# Mutating a minibinder against a Cryomorphaceae NadR/Ttd14 protein

The target is the NadR/Ttd14 AAA domain-containing protein from a Cryomorphaceae bacterium.

Target sequence: MMMHLIFTGVESTFKSALAKAVGEALSREVCGEFARDYLYELDTKPSMNPFPKEHFEAIARGQLLAQEKCGYYQEGQQIFDTDGLTLAIWGADKFGVEDAQWFAPGGPSFYLLCAPTNTYTEDEYRADSHRREELHQKFVDLLEELGRPYLILREPVFEDRLCEALRIIKGLEA

Starting binder sequence: MAEEVREFFEAIKKGDREAVREAFFELIDFLEKQGVSGEKGYILAMVVQSAQVKGILTEEEKEKAFRVLEELEEELERKRQ

In silico complex, binder last:
Amino acid sequence: MMMHLIFTGVESTFKSALAKAVGEALSREVCGEFARDYLYELDTKPSMNPFPKEHFEAIARGQLLAQEKCGYYQEGQQIFDTDGLTLAIWGADKFGVEDAQWFAPGGPSFYLLCAPTNTYTEDEYRADSHRREELHQKFVDLLEELGRPYLILREPVFEDRLCEALRIIKGLEA
Amino acid sequence: MAEEVREFFEAIKKGDREAVREAFFELIDFLEKQGVSGEKGYILAMVVQSAQVKGILTEEEKEKAFRVLEELEEELERKRQ
């Protein structure tokens, strides 16, 4: 069965590193998250607070264009480091905004939802654990509402979570 | 009947989402080795997805899973011949 693989979830869950490692393991190109490129170009910290809406809007436009360029809306077997659903969660959460384009389905796809159960440093995630779990549940609710096929990646250690992802993918594509 | 298929049957009957998920990974590893179609792996993944969210499968979801497992066992039998 030919399907795109979409890694999604709250930040700091190994999402991007897993997408890259799976891409290397399967010899497939990865369509990276546009927000990462955008923020890198700004040479600024991700923790701008409040985060300016115009940066989010630029990120949203760039993400939709980047995923289209990678073949998101066509049948294929591309790997995506997130898609429009992250924009939907982020836009609603921070700005109370929504765009129908963020929800538009692509070609046949399977989501790998990275749970916030990974090990983390005391400084990085301790204060925000309620928030990360709340946002994770919003991803679950959205995927369920839209009827998108997915499984949750929940192993706490990166190498185990990579194994978890590869086992699922190999079974789906056998 | 393959042990991995039987274990998934038993996990579903027990209604334990952790048992279902664990049995799924063992079964999917086995199916990959047998070269069985990924379509059945996908359908079983959808059963695990339901268990992850709900904790307990509905009777309709159990019946769907059992039908897929029966079809899977028939395919495995054909490959043994």
């Amino acid at each position: 069965m030919m399907m795109h693989l979409i890694f999604t979830g709250v930040e700091s869950t190994f999402k991007s590193a897993l997408a890259k490692a799976v891409g290397e393991a399967l010899s497939r190109e990865v369509c990276g998250e546009f927000a990462r490129d955008y923020l890198y170009e700004l040479d600024t910290k991700p923790s701008m607070n409040p985060f300016p809406k115009e940066h989010f809007e630029a990120i949203a436009r760039g993400q939709l264009l980047a995923q289209e360029k990678c073949g998101y809306y066509q049948e294929g077997q591309q790997i995506f480091d997130t898609d429009g659903l992250t924009l939907a969660i982020w836009g609603a959460d921070k700005f109370g905004v929504e765009d129908a384009q963020w929800f538009a389905p692509g070609g046949p796809s399977f989501y790998l939802l990275c749970a916030p159960t990974n090990t983390y440093t005391e400084d990085e995630y301790r204060a925000d654990s309620h928030r990360r779990e709340e946002l994770h549940q919003k991803f679950v609710d959205l995927l369920e509402e839209l009827g998108r096929p997915y499984l949750i990646l929940r192993e706490p250690v990166f190498e185990d979570r990579l194994c978890e992802a590869l086992r699922i993918i190999k079974g789906l594509e056998a | 009947m393959a042990e991995e298929v039987r274990e998934f049957f038993e996990a579903i009957k027990k209604g334990d989402r952790e048992a279902v998920r664990e049995a799924f990974f063992e079964l999917i590893d086995f199916l990959e080795k047998q070269g069985v179609s990924g379509e059945k792996g996908y359908i079983l993944a959808m059963v695990v997805q339901s268990a992850q969210v709900k904790g307990i499968l509905t009777e309709e979801e159990k019946e769907k899973a059992f039908r897929v497992l029966e079809e899977l066992e028939e395919e495995l039998e054909r490959k043994r011949q």

All structures and binding outcomes here are computed predictions, not measurements.

## Candidate 1

Mutating binder Glu18 to Phe and Glu32 to Trp makes the modelled interface deteriorate sharply. In the parent sequence, these helix 2 residues respectively form a salt bridge with target Arg154 and rest against target Lys170. Aromatic rings give up negative charge beside basic residues, a possible cost, but the mutant cannot be placed reliably.

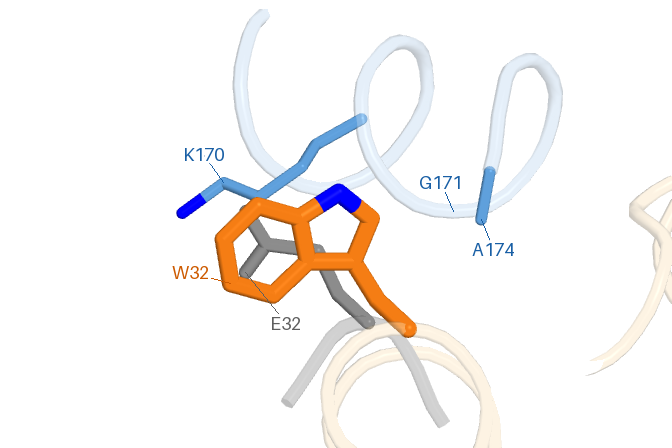
Glu32 to Trp near target Lys170, Gly171 and Ala174, with the old side chain gray, the new one orange and target residues blue. Only one of the repeated predictions is pictured each time, with dashes for its possible hydrogen bonds; the description keeps to bonds found in a majority of the models.

## Candidate 2

With binder Arg21 to Trp and Phe25 to Tyr, the modelled interface deteriorates greatly. On helix 2, Arg21 bonds to the target's Ile152 backbone and Glu164, while Phe25 lies against target Glu164, Arg167 and Ile168. The bulkier replacements may fit poorly, though their positions are uncertain.

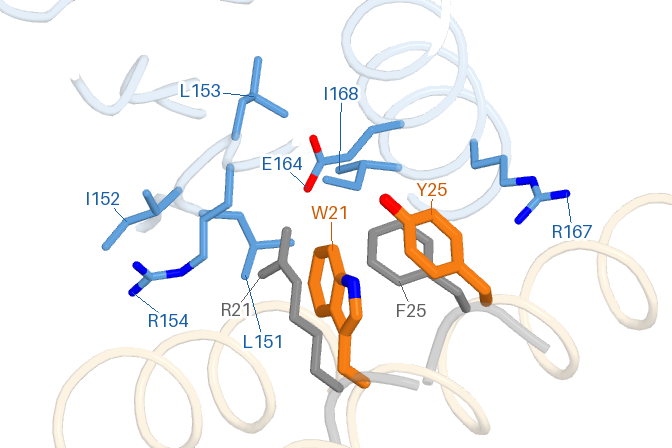
Arg21 to Trp and Phe25 to Tyr, with target Ile152, Arg154, Glu164 and Arg167.

## Candidate 3

Binder Phe25 to Arg, alone, causes a large deterioration of the modelled interface. No dependable pose emerges, but the mutation puts a positive charge where the ring meets target Arg167, so repulsion is plausible.

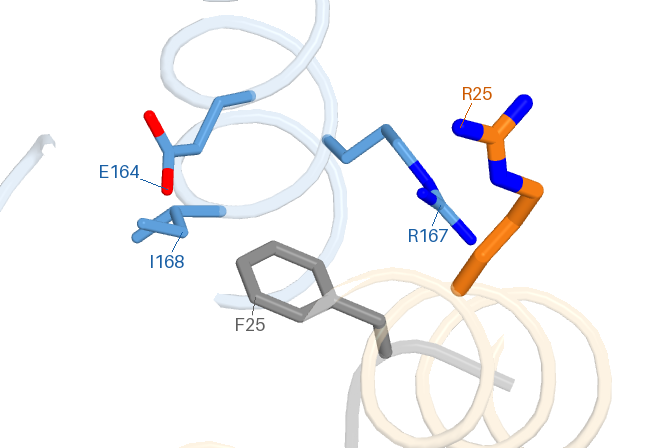
Phe25 to Arg, overlaid on the parent pose, beside target Glu164, Arg167 and Ile168.

## Candidate 4

On mutating binder Gln49 to Ile, the modelled interface deteriorates severely. This helix 3 glutamine lies against target Tyr150 and hydrogen bonds to its backbone. An isoleucine side chain cannot make that bond, which may explain why no convincing complex is predicted.

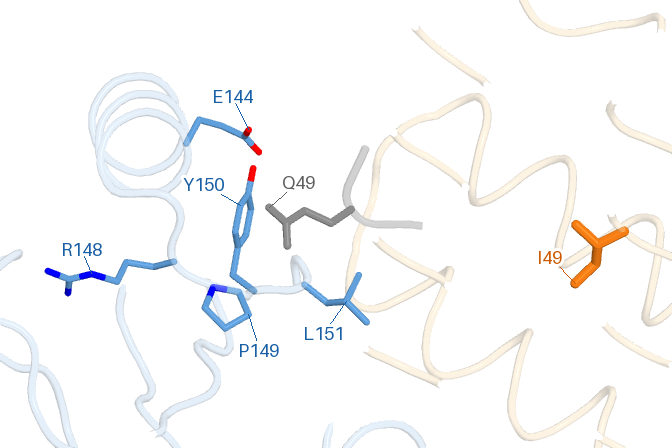
Gln49 to Ile, overlaid on the parent pose, near target Glu144 and Tyr150.

## Candidate 5

Binder Ile28 to Val accompanies Gln49 to Leu, and the modelled interface deteriorates sharply. Valine shortens a helix 2 side chain touching target Gly171, while leucine again removes the amide that bonds to target Tyr150. The new contacts are uncertain, but the result fits a need for hydrogen bonding at binder position 49.

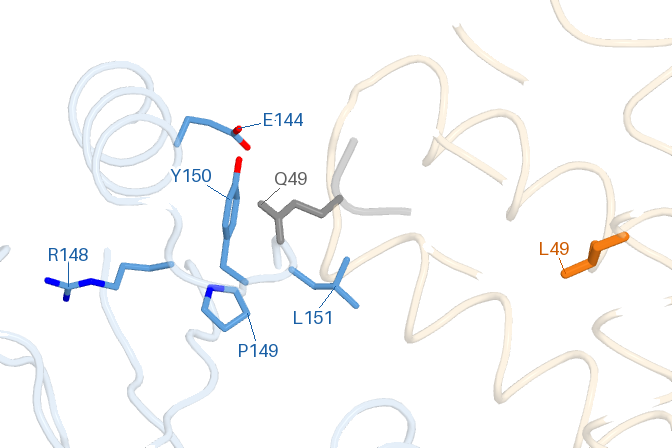
Gln49 to Leu, overlaid on the parent pose, near target Glu144 and Tyr150.

## Candidate 6

Changing binder Glu32 to Leu makes the modelled interface deteriorate. Both side chains rest against target Lys170, so the difference may lie in charge: glutamate complements the lysine, whereas leucine offers only nonpolar contact.

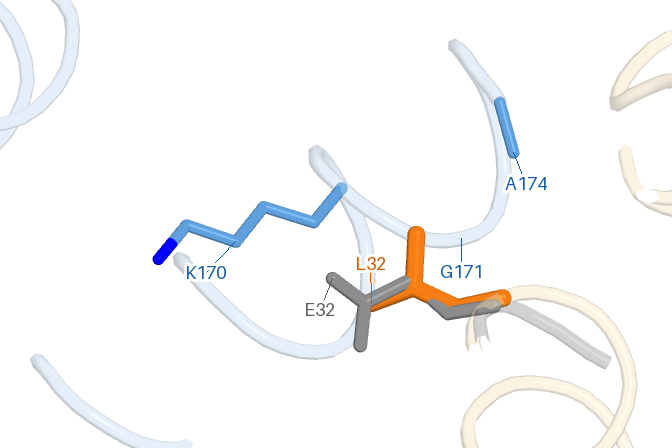
Glu32 to Leu beside target Lys170, Gly171 and Ala174.

## Candidate 7

Binder Phe25 to Glu and Asp29 to Leu together bring a steep deterioration of the modelled interface. The pair removes both the ring and a helix 2 salt bridge from Asp29 to target Arg167. Glu25 might also repel target Glu164, although there is no trustworthy pose to check.

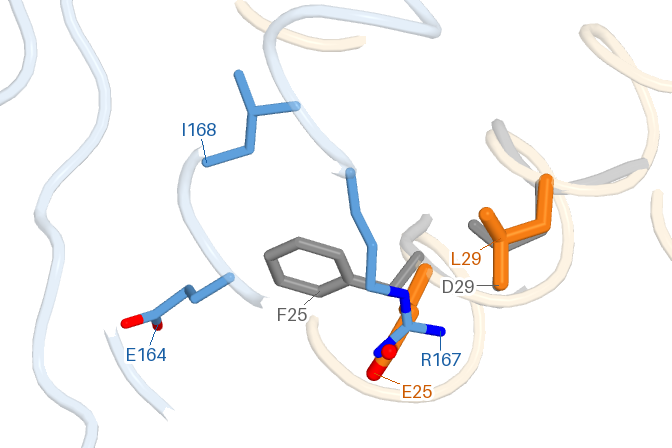
Phe25 to Glu and Asp29 to Leu, overlaid on the parent pose, with target Glu164, Arg167 and Ile168.

## Candidate 8

With binder Arg21 to Glu and Ala45 to Glu, the modelled interface deteriorates greatly. Position 21 now carries the same charge as its former partner, target Glu164. On helix 3, Ala45 sits against target Phe110 and Leu151, an unlikely home for a carboxylate. Either mutation could explain why the binder finds no clear placement.

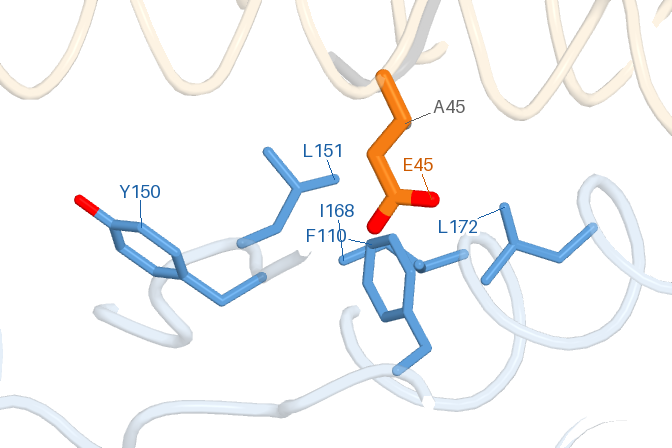
Ala45 to Glu, overlaid on the parent pose, near target Phe110 and Leu151.

## Candidate 9

Binder Val53 to Ala improves the modelled interface. On helix 3, valine touches target Val140 and Glu144, whereas alanine reaches only Glu144. Binder Tyr42 also loses contact with target Leu172. These losses do not explain the gain, though alanine's greater preference for helices might. Ala53 enters the parent sequence.

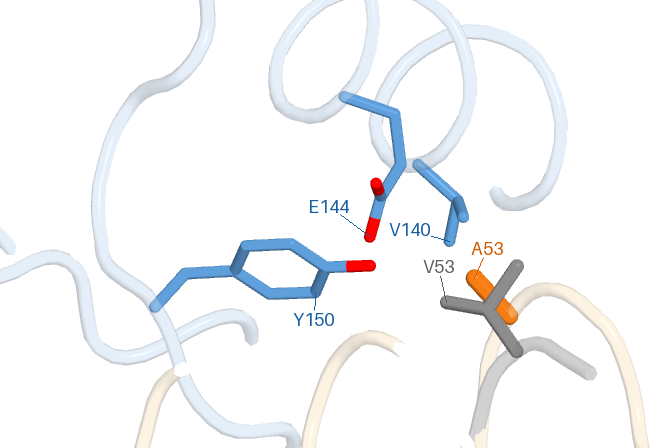
Val53 to Ala with target Val140, Glu144 and Tyr150.

## Candidate 10

Combining binder Ile28 to Leu with Asp29 to Thr makes the modelled interface deteriorate sharply. Ile28 touches target Gly171 and Leu172 in the current parent, but leucine retains only Gly171. Threonine replaces the salt bridge to target Arg167 with a hydrogen bond. This candidate alone cannot separate the effects of shape and charge.

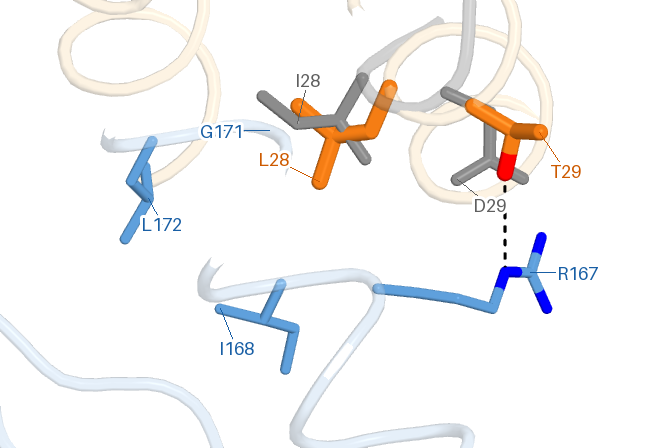
Ile28 to Leu and Asp29 to Thr, with target Arg167, Gly171 and Leu172.

## Candidate 11

After binder Arg21 to Tyr, the modelled interface deteriorates. Tyrosine still lies against target Arg154 and removes a close pairing of positive charges. However, the bond to the target's Ile152 backbone disappears and the salt bridge to target Glu164 becomes a hydrogen bond, losses that may outweigh that relief.

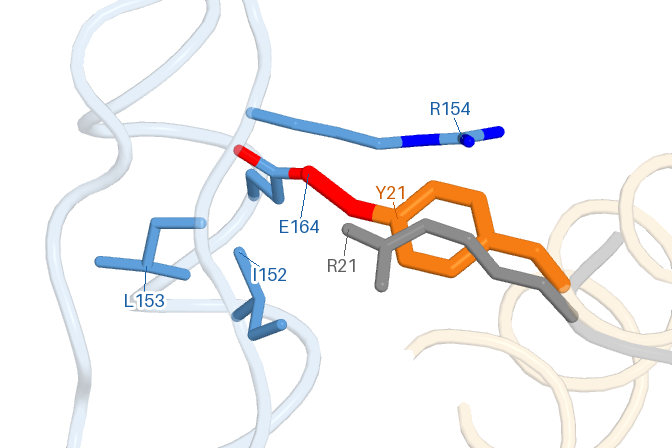
Arg21 to Tyr among target Ile152, Arg154 and Glu164.

## Candidate 12

Binder Glu26 to Asp is paired with Glu32 to Ile, and the modelled interface deteriorates. On helix 2, the shorter aspartate scarcely reaches target Arg167, losing a salt bridge. Isoleucine stays against target Lys170 and Gly171 but lacks charge. Binder Tyr42 regains target Leu172, while binder Gly38 loses its backbone hydrogen bond to target Ala174. The polar losses probably dominate.

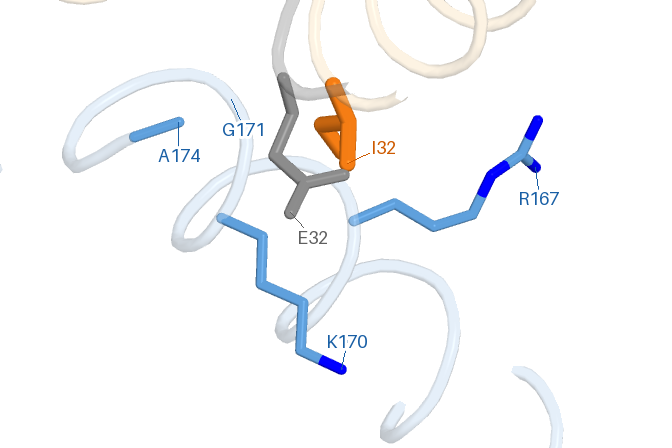
Glu32 to Ile near target Lys170, Gly171 and Ala174.

## Candidate 13

When binder Arg21 to Tyr comes with Gly41 to Ala, the modelled interface improves. Tyr21 now keeps the hydrogen bond to the target's Ile152 backbone, while bonding to target Glu164 and resting against target Arg154. Binder Gln52 also gains packing and a backbone bond at Ile152. Binder Tyr42 recovers target Leu172, although binder Ile28 leaves target Gly171.

Since Tyr21 alone does worse in the same parent sequence, Ala41 makes the difference here. Yet it only grazes target Gly171 and Leu172, suggesting an indirect effect, perhaps a steadier helix 3. Both mutations are carried forward.

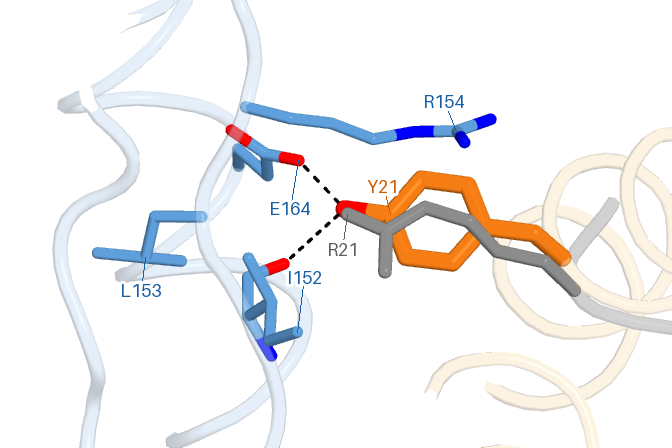
Arg21 to Tyr with target Ile152, Leu153, Arg154 and Glu164.

## Candidate 14

Mutating binder Gln52 to Ala makes the modelled interface deteriorate severely. From helix 3, glutamine lies against target Ile152 and bonds to its backbone. Alanine has neither the reach nor the amide, and the binder's placement becomes uncertain, suggesting that this contact is an anchor.

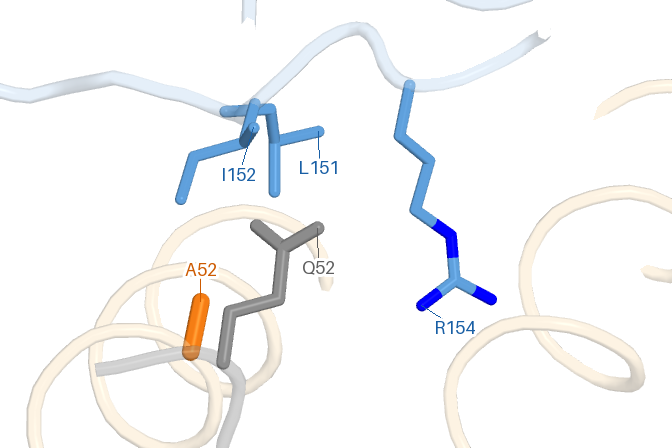
Gln52 to Ala, overlaid on the parent pose, near target Leu151, Ile152 and Arg154.

## Candidate 15

Binder Asp29 to Thr leaves the modelled interface essentially unchanged. A hydrogen bond again replaces the salt bridge to target Arg167. Binder Ile28 picks up target Ile168, while binder Glu32 and Ala45 lose target Ala174 and Leu151, respectively. This tolerance points to Leu28 as the likelier problem in candidate 10, though the parent sequence has since changed. Asp29 stays.

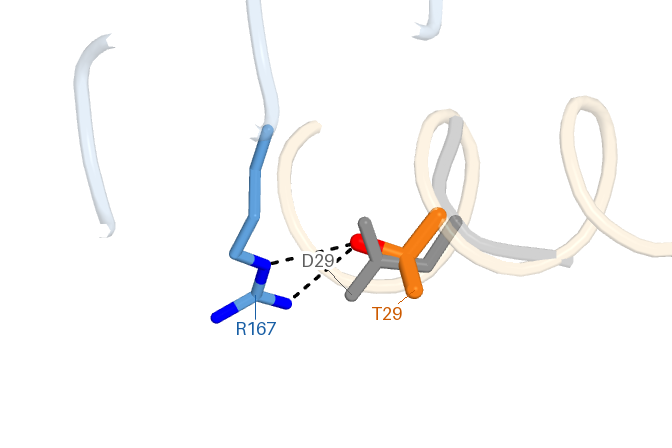
Asp29 to Thr beside target Arg167.

## Candidate 16

With binder Glu39 to Arg, the modelled interface deteriorates greatly. Either side chain at this helix 3 position merely brushes target Met1, so local contacts offer no explanation. Elsewhere, binder Ile28 gains target Ile168, but binder Glu32 and Met46 lose target Ala174 and Pro149. Binder Gln52 also loses its bond to target Ile152, which may matter most.

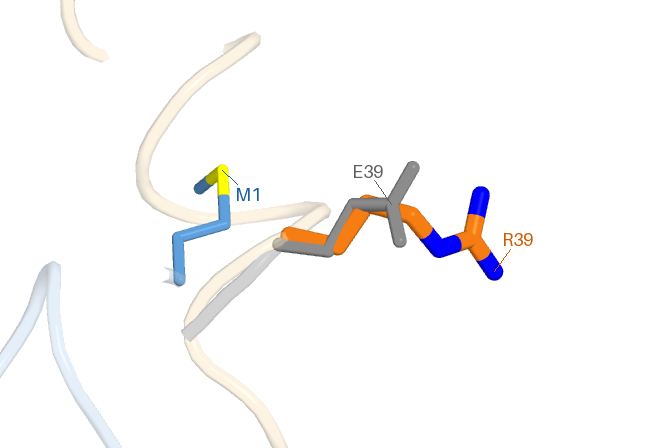
Glu39 to Arg beside target Met1.

## Candidate 17

Together, binder Phe25 to Asn and Met46 to Glu improve the modelled interface. Asn25 trades the ring's broad contact for packing and a hydrogen bond at target Arg167. Binder Tyr21 now presses against target Glu164 and Ile168, perhaps using the vacated space. Arg167 gains contact with binder Ile28 but loses its salt bridges to binder Glu26 and Asp29.

On helix 3, Glu46 gives up methionine's contacts with target Phe110 and Pro149 and finds no lasting partner. Neither mutation can be credited alone, and both are kept.

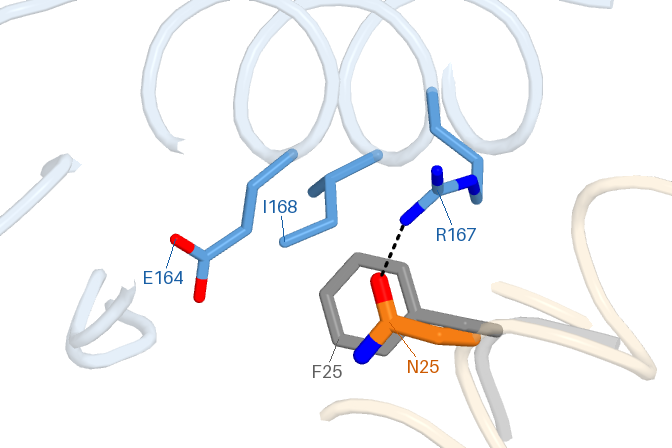
Phe25 to Asn with target Glu164, Arg167 and Ile168.

## What the target wants from a binder

Candidate 17 is the best design overall, with a confidently modelled interface that is greatly improved over the start. It carries Arg21 to Tyr, Phe25 to Asn, Gly41 to Ala, Met46 to Glu and Val53 to Ala.

Final binder sequence: MAEEVREFFEAIKKGDREAVYEAFNELIDFLEKQGVSGEKAYILAEVVQSAQAKGILTEEEKEKAFRVLEELEEELERKRQ

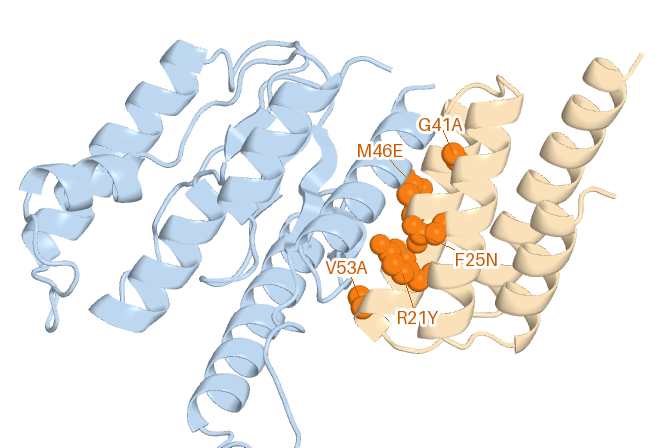
The final complex, with the target pale blue, the binder pale orange and side chains that differ from the start as orange spheres.

The predictions favor side chains that hydrogen bond to the backbone of the target's strand: binder Gln49 to target Tyr150, and binder Gln52 and Tyr21 to target Ile152. Tyr21 is favored when accompanied by Ala41. Nonpolar packing surrounds these bonds, with binder Phe24 and Val48 on target Leu151, binder Tyr42 on target Phe110 and Pro149, and binder Ile28 along the target helix from Arg167 to Leu172.

Near the target's basic residues, the predictions favor acidic or polar binder partners: Glu22 for Arg154, Glu32 for Lys170, and Asn25, tested only alongside Glu46, for Arg167. Binder position 29 tolerates threonine, and position 53 prefers alanine to valine.

They disfavor aliphatic replacements for binder Glu32, Gln49 and Gln52, and arginine at positions 25 and 39. With less certainty, because the mutations come in pairs, they also argue against reshaping Ile28 or placing glutamate at positions 21, 25 and 45.